Researcher: The target is a transcriptional coactivator p15 (PC4) C-terminal domain-containing protein from unclassified Elusimicrobiota, possibly just one domain: MRKRIGDPLTIFMNATPVAKIAKTRLEEIRVSVLRNNKVDVRTYFHYPQEPEPKPTKKGLMLSFKYIPQILAAFGKLLKDEKYEFNLLLNETEKEQLKTYTGDYKGARLVHIRSFYRKEGVFQPGKGIAFPRGLLVPVIDALKRAEELKD

The starting nanobody, numbered sequentially rather than by an antibody scheme, is: QVQLVESVGGLVQPGDSLRLSCAASGPNFRYYLVAWFRQVPGKEREFVSHILGKSMTKYADSVEGRFTISRDSAKRTVYLQMNTLAPEDTAAYYCAAAIPGSSLSRRAEEYDSWGQGTLVTVSS

Folding the sequences together gives this model.
């Protein structure tokens, strides 16, 4: 983080969410349109004795230009639970942005994740994962975000 | 802390059209889910329509096809175009706003800011 010296999660404390999606008893996914005209998709955690959940590092900030491709893939998975995808949304020499399906301990997960190049090999970086069962509210949230694009 | 002000309603004949407006002031208006509710005395407020953003809309079954909700971001105003009005549309109409949750609520108790209401009377 060459240009950031403060806590990177602080920027999200004042974000206005367009959706709050329960993930577990203590976690929720928030989708927010930020003032820099980006879409933030992030897990928030509910701590005991705190009135509001706090942002976590499990999340990423997306350009709106990727939302249509993400929605198309999510829509296909919603219609066919056996559909699998691994889409490269963007690539530079140092980074990739992908959305993909994967299985973890018997559950089908949906990912939006950046990857970074280290010693010639792309390694997983910032991102979010959620079970297929949350596709409807996540799709709805991304559509809400598109309604709020500048 | 969004503040909402409805336009003046009116007395109209069956089959007429009327447009209500809801002017908003305060920060962050663009992020608000804005709804119209209506209420007949002695009954609970009934969902009419809501809008998020430019075009994400929902309508109560009783008004779908006759009413259109729209938003003018430059004027910070939400409109309800009411066509083919009938006596059963007679009510006080309220504009309401909320930051959305997991779903786009149609329940009055989930809206945080409310206008004062405006009366629409369709003669019988």
């Amino acid at each position: 983080m060459r240009k950031r010296i403060g806590d990177p999660l602080t920027i999200f404390m004042n974000a206005t969410p367009v959706a709050k999606i329960a993930k577990t008893r203590l976690e929720e996914i928030r989708v927010s349109v930020l003032r820099n005209n980006k879409v933030d998709v992030r897990t928030y955690f509910h701590y005991p004795q705190e009135p509001e959940p706090k942002p976590t590092k499990k999340g990423l900030m997306l350009s709106f230009k990727y939302i249509p491709q993400i929605l198309a893939a999510f829509g296909k998975l919603l219609k066919d639970e056996k559909y699998e995808f691994n889409l490269l949304l963007n690539e530079t020499e140092k980074e990739q942005l992908k959305t993909y399906t994967g299985d973890y301990k018997g559950a089908r997960l949906v990912h939006i994740r950046s990857f970074y190049r280290k010693e010639g090999v792309f390694q997983p970086g910032k991102g979010i994962a959620f079970p297929r069962g949350l596709l409807v509210p996540v799709i709805d949230a991304l559509k809400r975000a598109e309604e709020l694009k500048d | 802390q969004v503040q909402l002000v409805e336009s003046v309603g009116g007395l109209v004949q069956p089959g007429d059209s009327l447009r209500l407006s809801c002017a908003a002031s305060g920060p962050n208006f663009r992020y608000y889910l804005v709804a119209w509710f209506r209420q007949v005395p002695g009954k609970e407020r009934e969902f009419v329509s809501h809008i998020l953003g430019k075009s994400m809309t929902k309508y109560a079954d009783s008004v779908e096809g006759r009413f259109t909700i729209s938003r003018d971001s430059a004027k910070r105003t939400v409109y309800l175009q009411m066509n083919t009005l009938a006596p059963e549309d007679t009510a006080a109409y309220y504009c309401a706003a909320a930051i959305p949750g997991s779903s786009l609520s149609r329940r009055a108790e989930e809206y945080d800011s409310w206008g004062q209401g405006t009366l629409v009377t369709v003669s019988s």

Where does it sit?

Modeller: Against the target's Thr16 to Lys20, mostly strand, and a helix bearing Lys143, Arg144, Glu147 and Leu148, followed by Lys149 and Asp150. Every structure and binding effect here is computed, not measured.

Researcher: The binder's Ser55, in CDR2, hydrogen-bonds to target Glu147, and Ser103, in CDR3, grazes Arg144. How would you classify S55I/S103A?

Modeller: Detrimental to predicted affinity, with no reliable pose. Isoleucine cannot replace the serine hydroxyl's bond to Glu147, a possible cause, though the two mutations are not separated.

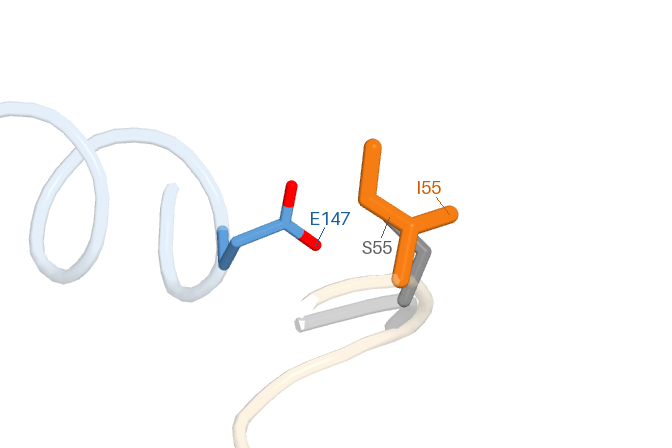
S55I beside Glu147, with the old side chain gray, the new one orange and target residues blue. The close-ups each come from a single predicted structure, whose polar contacts are dashed; the discussion ignores those that don't recur across predictions.

Researcher: Tyr31, in CDR1, rests on the target's Thr16 and Val33 and hydrogen-bonds to Val33's backbone. Is Y31I predicted to strengthen or weaken binding?

Modeller: To weaken it, leaving the placement uncertain. Branched isoleucine may fit poorly here, and this design may depend on the tyrosine's bond.

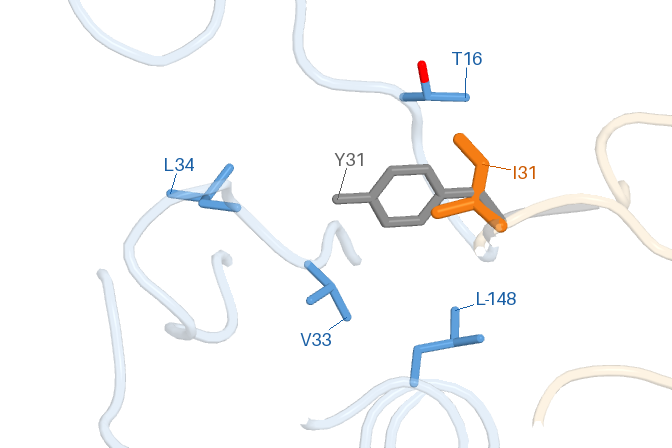
Y31I with target Thr16, Val33, Leu34 and Leu148.

Researcher: In CDR2, Lys54's backbone bonds to target Glu147, while Met56 lies against Lys143, Arg144 and Glu147. Is the interaction likely to be reinforced by K54Y/M56Q/S103Q?

Modeller: No, likely undermined, with no dependable pose. Polar glutamine may cover those side chains' carbon stems less well than methionine, but any of the three could be responsible.

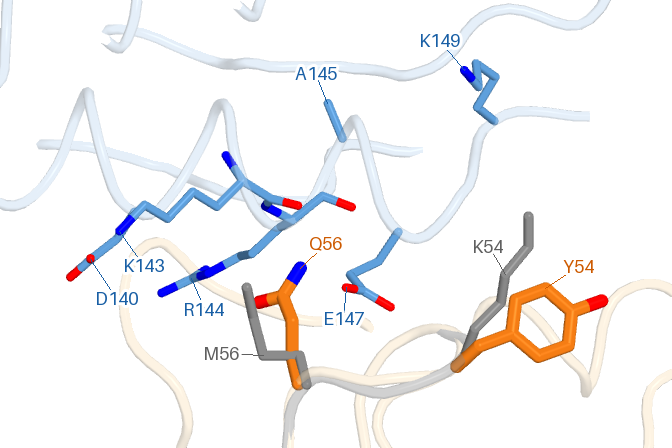
M56Q and K54Y overlaid on the parent's pose, near target Lys143, Arg144, Glu147 and Lys149.

Researcher: Leu52, in CDR2, packs against target Arg144, and the backbone of Gly101, in CDR3, bonds to it. What is the effect of Y31M/L52F/G101V?

Modeller: Enhancing, by prediction, so this becomes the parent sequence. Met31 meets Thr16 and Leu148, Phe52 spans Arg144, Glu147 and Leu148, and Val101 brushes Ala19, Lys20 and Arg144. Broader nonpolar coverage plausibly outweighs the lost hydrogen bonds and Pro100's lost packing on Val18, though the credit is shared.

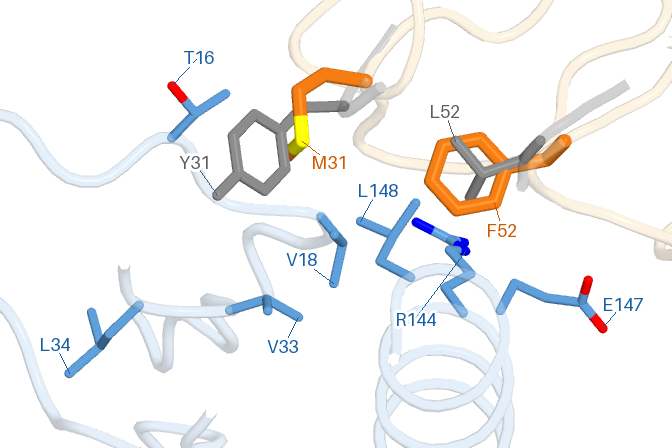
Y31M and L52F with target Thr16, Val18, Val33, Arg144, Glu147 and Leu148.

Researcher: With Lys54 and Met56 on the target helix and Val101 skimming the strand, does K54L/M56E/V101E strengthen or weaken predicted binding?

Modeller: It weakens it greatly, and no convincing pose emerges. The mutations add negative charge, some near Glu147, which may repel it.

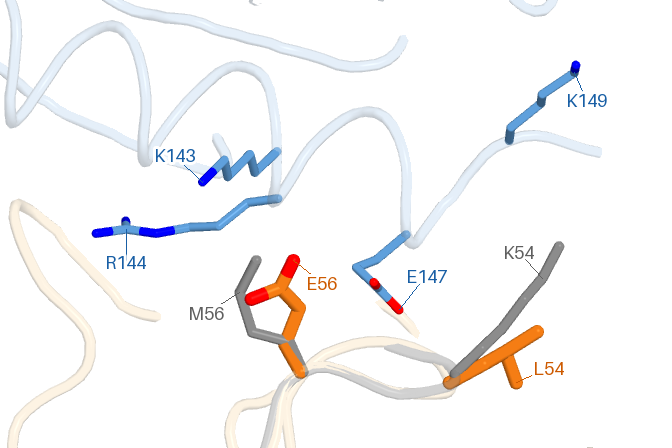
M56E and K54L overlaid on the parent's pose, near target Lys143, Arg144, Glu147 and Lys149.

Researcher: Ser103 only grazes target Arg144, and Asp112, also in CDR3, has no lasting contact. Is S103G/D112T likely to reinforce the interaction?

Modeller: Yes, likely reinforced, and both carry forward. Neither residue gains contacts, but Val101 now packs against the target's Pro17 and Ala19. The loop may settle differently.

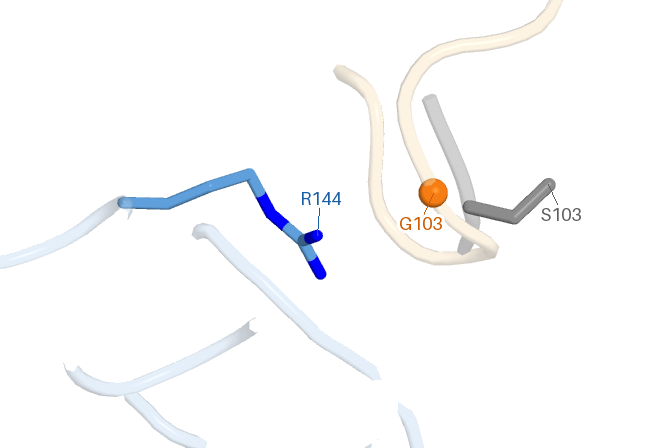
S103G beside target Arg144.

Researcher: Met31 touches the target's Thr16 and Leu148. How does M31A classify?

Modeller: Neutral in the prediction, so Met31 stays. Alanine keeps Thr16 but loses Leu148, and Val101 leaves Pro17. A long side chain seems dispensable here.

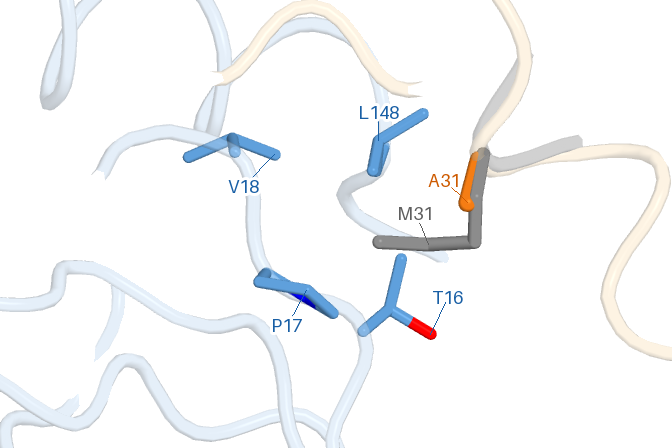
M31A with target Thr16, Pro17, Val18 and Leu148.

Researcher: Phe52 covers the target's Arg144, Glu147 and Leu148. Is F52T predicted to strengthen or weaken binding?

Modeller: To weaken it sharply, without a trustworthy pose. Threonine is probably too small and polar to cover that helix face.

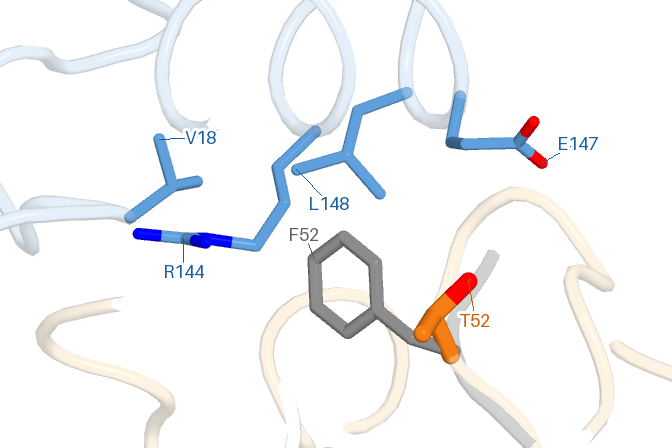
F52T overlaid on the parent's pose, near target Val18, Arg144, Glu147 and Leu148.

Researcher: Ser102, in CDR3, has no steady contact in this parent. Is S102Y likely to reinforce the interaction?

Modeller: Yes, likely reinforced, and it joins the parent sequence. Tyr102 lies against target Lys20, and Met31 gains Val18. An aromatic ring suits lysine's long carbon stem, which may explain the gain.

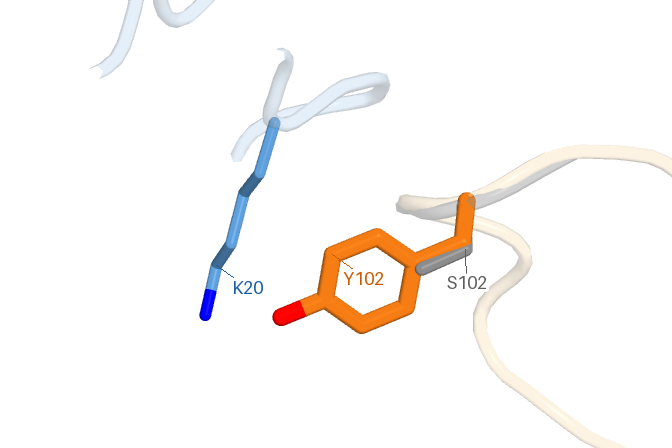
S102Y beside target Lys20.

Researcher: Pro100, in CDR3, lightly touches the target's Val18 and Arg144. How would you classify P100F?

Modeller: Strongly detrimental, as modelled. Phe100 reaches Pro17 and Lys20, but Val101 loses its packing on Pro17 and Ala19 and its backbone bond with Lys20. New contacts from Val101 to Arg144 and Tyr102 to Pro137 do not compensate. Proline probably holds the loop in register with the strand.

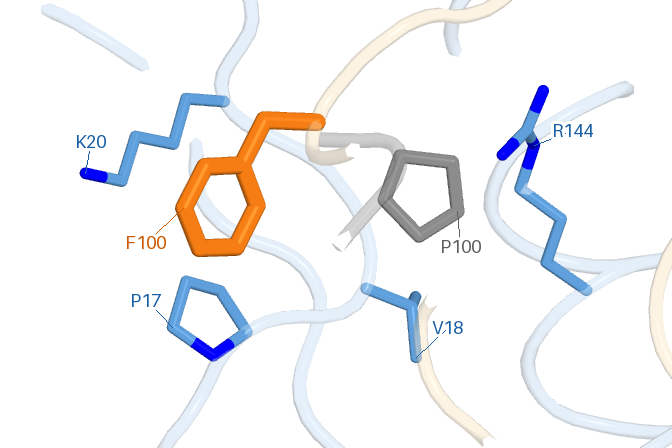
P100F with target Pro17, Val18, Lys20 and Arg144.

Researcher: Phe52 and Met56 cover the target helix, and Lys54 bonds to Glu147 and Lys149's backbone. Does F52L/K54P/M56P strengthen or weaken predicted binding?

Modeller: It weakens it severely, and the docking becomes uncertain. Prolines lack a backbone NH and may distort CDR2, while leucine offers less surface than the ring.

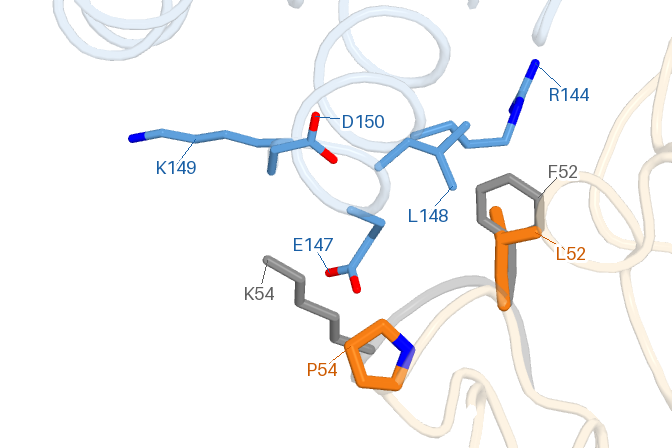
F52L and K54P overlaid on the parent's pose, near target Arg144 and Glu147 to Asp150.

Researcher: Met56 rests on the target's Lys143, Arg144 and Glu147. Is this candidate, M56I, likely to reinforce the interaction?

Modeller: No, likely left as is, and the parent keeps methionine. Isoleucine touches the same residues, suggesting that nonpolar bulk matters more than exact shape.

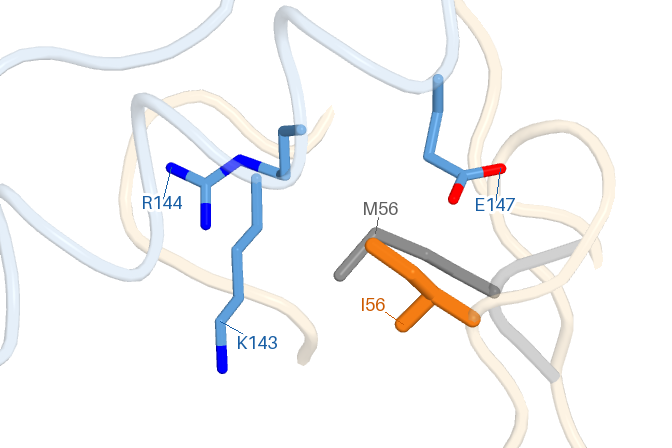
M56I with target Lys143, Arg144 and Glu147.

Researcher: Ala98, in CDR3, makes no regular contact with the target. What is the effect of A98Y?

Modeller: Enhancing for predicted affinity, and it carries forward. Tyr98 makes no regular contact either, so the contacts do not explain it. It might support the loop from within.

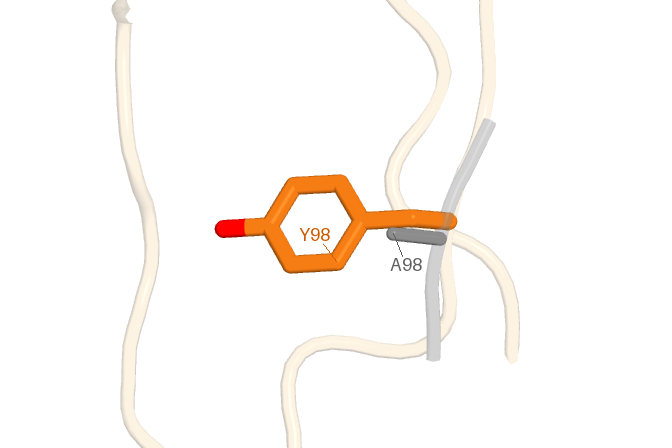
A98Y, with no target residue close enough to draw.

Researcher: Val101 packs on the target's Pro17, Ala19 and Lys20 and bonds backbone to backbone with Lys20. Is V101G predicted to strengthen or weaken binding?

Modeller: To weaken it greatly. Glycine trades those contacts for a backbone bond to Arg144, and Tyr102 shifts from Lys20 to Pro137. Valine, which favors extended backbones, appears to anchor the loop on the strand.

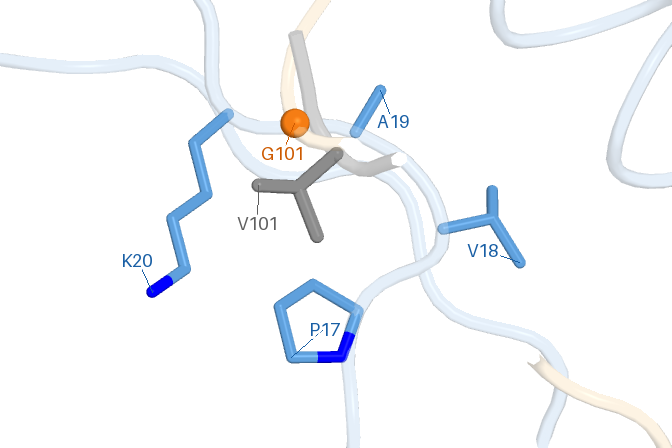
V101G with target Pro17, Val18, Ala19 and Lys20.

Researcher: Phe52 still spans the target's Arg144, Glu147 and Leu148. Is F52N likely to reinforce the interaction?

Modeller: No, likely badly undermined, with no settled pose. Like threonine, asparagine is smaller and polar, so this patch seems to need a large hydrophobic group.

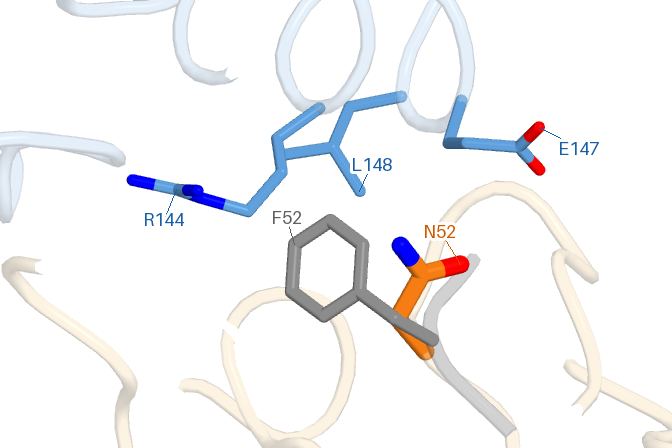
F52N overlaid on the parent's pose, near target Arg144, Glu147 and Leu148.

Researcher: Leu104, in CDR3, now just brushes target Arg144. How does L104Y classify?

Modeller: Strongly detrimental in the prediction, even though tyrosine packs against Arg144. The contacts offer no explanation, but the ring might crowd the loop.

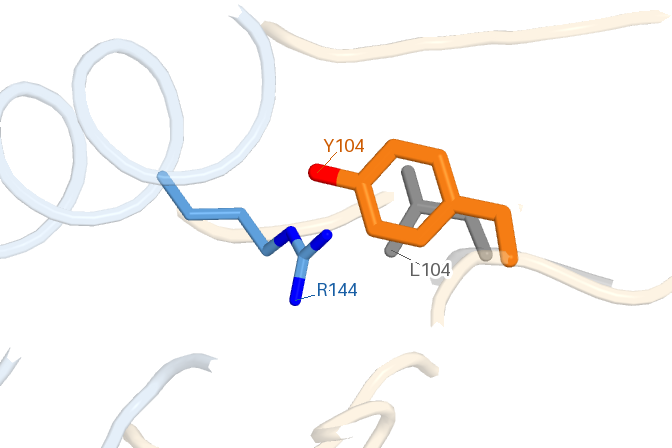
L104Y beside target Arg144.

Researcher: Arg30, in CDR1, bonds to target Leu148's backbone, and Gly53, in CDR2, skims Glu147 and Leu148. Does R30K/G53E strengthen or weaken predicted binding?

Modeller: It weakens it heavily, leaving no credible pose. Glutamate may crowd the helix and repel Glu147, or lysine may fail to reproduce arginine's bond.

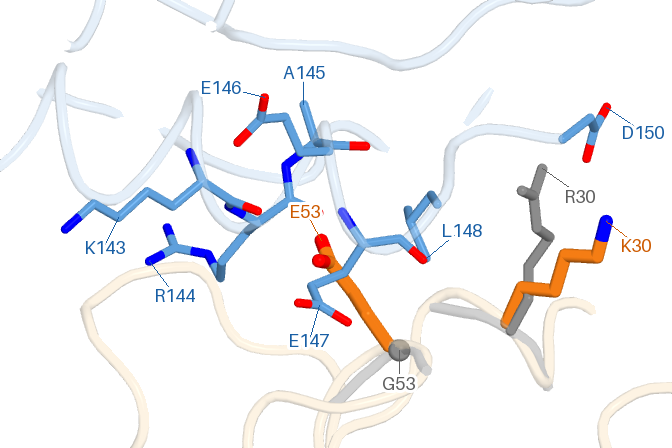
G53E and R30K overlaid on the parent's pose, near target Lys143 to Leu148 and Asp150.

Researcher: Asn28, in CDR1, grazes target Thr16, Met56 lies on the helix, and Gly103 grazes Arg144. Is N28T/M56E/G103D likely to reinforce the interaction?

Modeller: No, likely severely undermined, with the placement unresolved. Both candidates containing M56E fare very poorly, consistent with an unwelcome charge near Glu147, but it never appears alone.

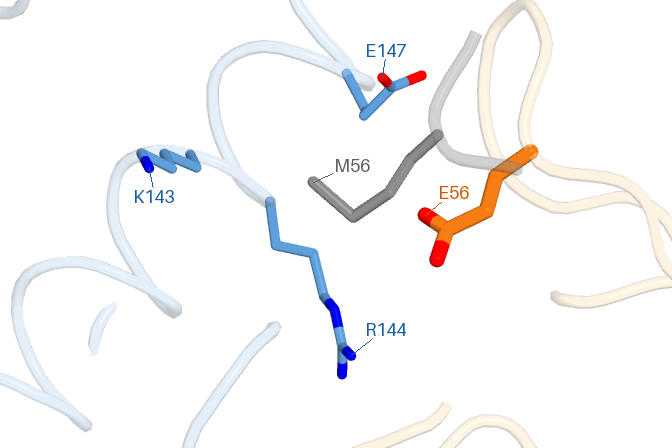
M56E with target Lys143, Arg144 and Glu147.

Researcher: Which design comes out best overall?

Modeller: The one carrying Y31M/L52F/A98Y/G101V/S102Y/S103G/D112T, predicted to bind far better than the start, with a confidently modelled interface: QVQLVESVGGLVQPGDSLRLSCAASGPNFRMYLVAWFRQVPGKEREFVSHIFGKSMTKYADSVEGRFTISRDSAKRTVYLQMNTLAPEDTAAYYCAAYIPVYGLSRRAEEYTSWGQGTLVTVSS

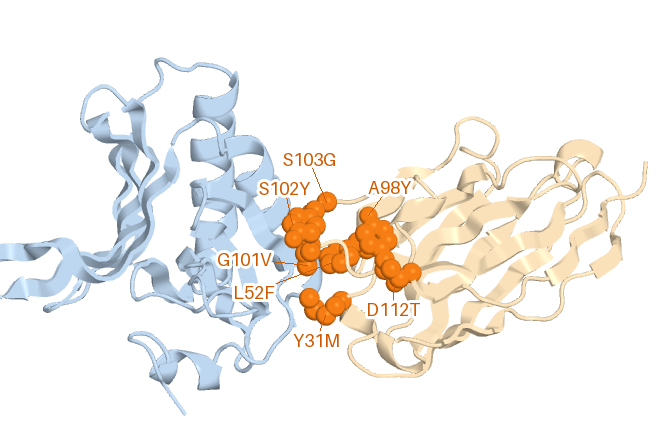
The final complex, with the target pale blue, the binder pale orange and side chains that differ from the start as orange spheres.

Researcher: What does this target want from a binder?

Modeller: The predictions favor nonpolar cover on the helix, from phenylalanine at binder position 52 and methionine or isoleucine at 56. Around these, the binder's Arg30, Lys54 and Ser55 supply hydrogen bonds to Glu147 and the neighboring backbone. On the strand, they favor Val101 pairing with target Lys20, Tyr102 along that lysine, and Pro100 apparently shaping the loop. Position 31 accepts methionine or alanine. Tyr98 and the Gly103/Thr112 pair seem to help indirectly.

They disfavor small polar residues at 52, glycine at 101, phenylalanine at 100 and tyrosine at 104, even where a ring adds contacts. Acidic residues and prolines in CDR2 also look risky, though that evidence comes only from combined mutations.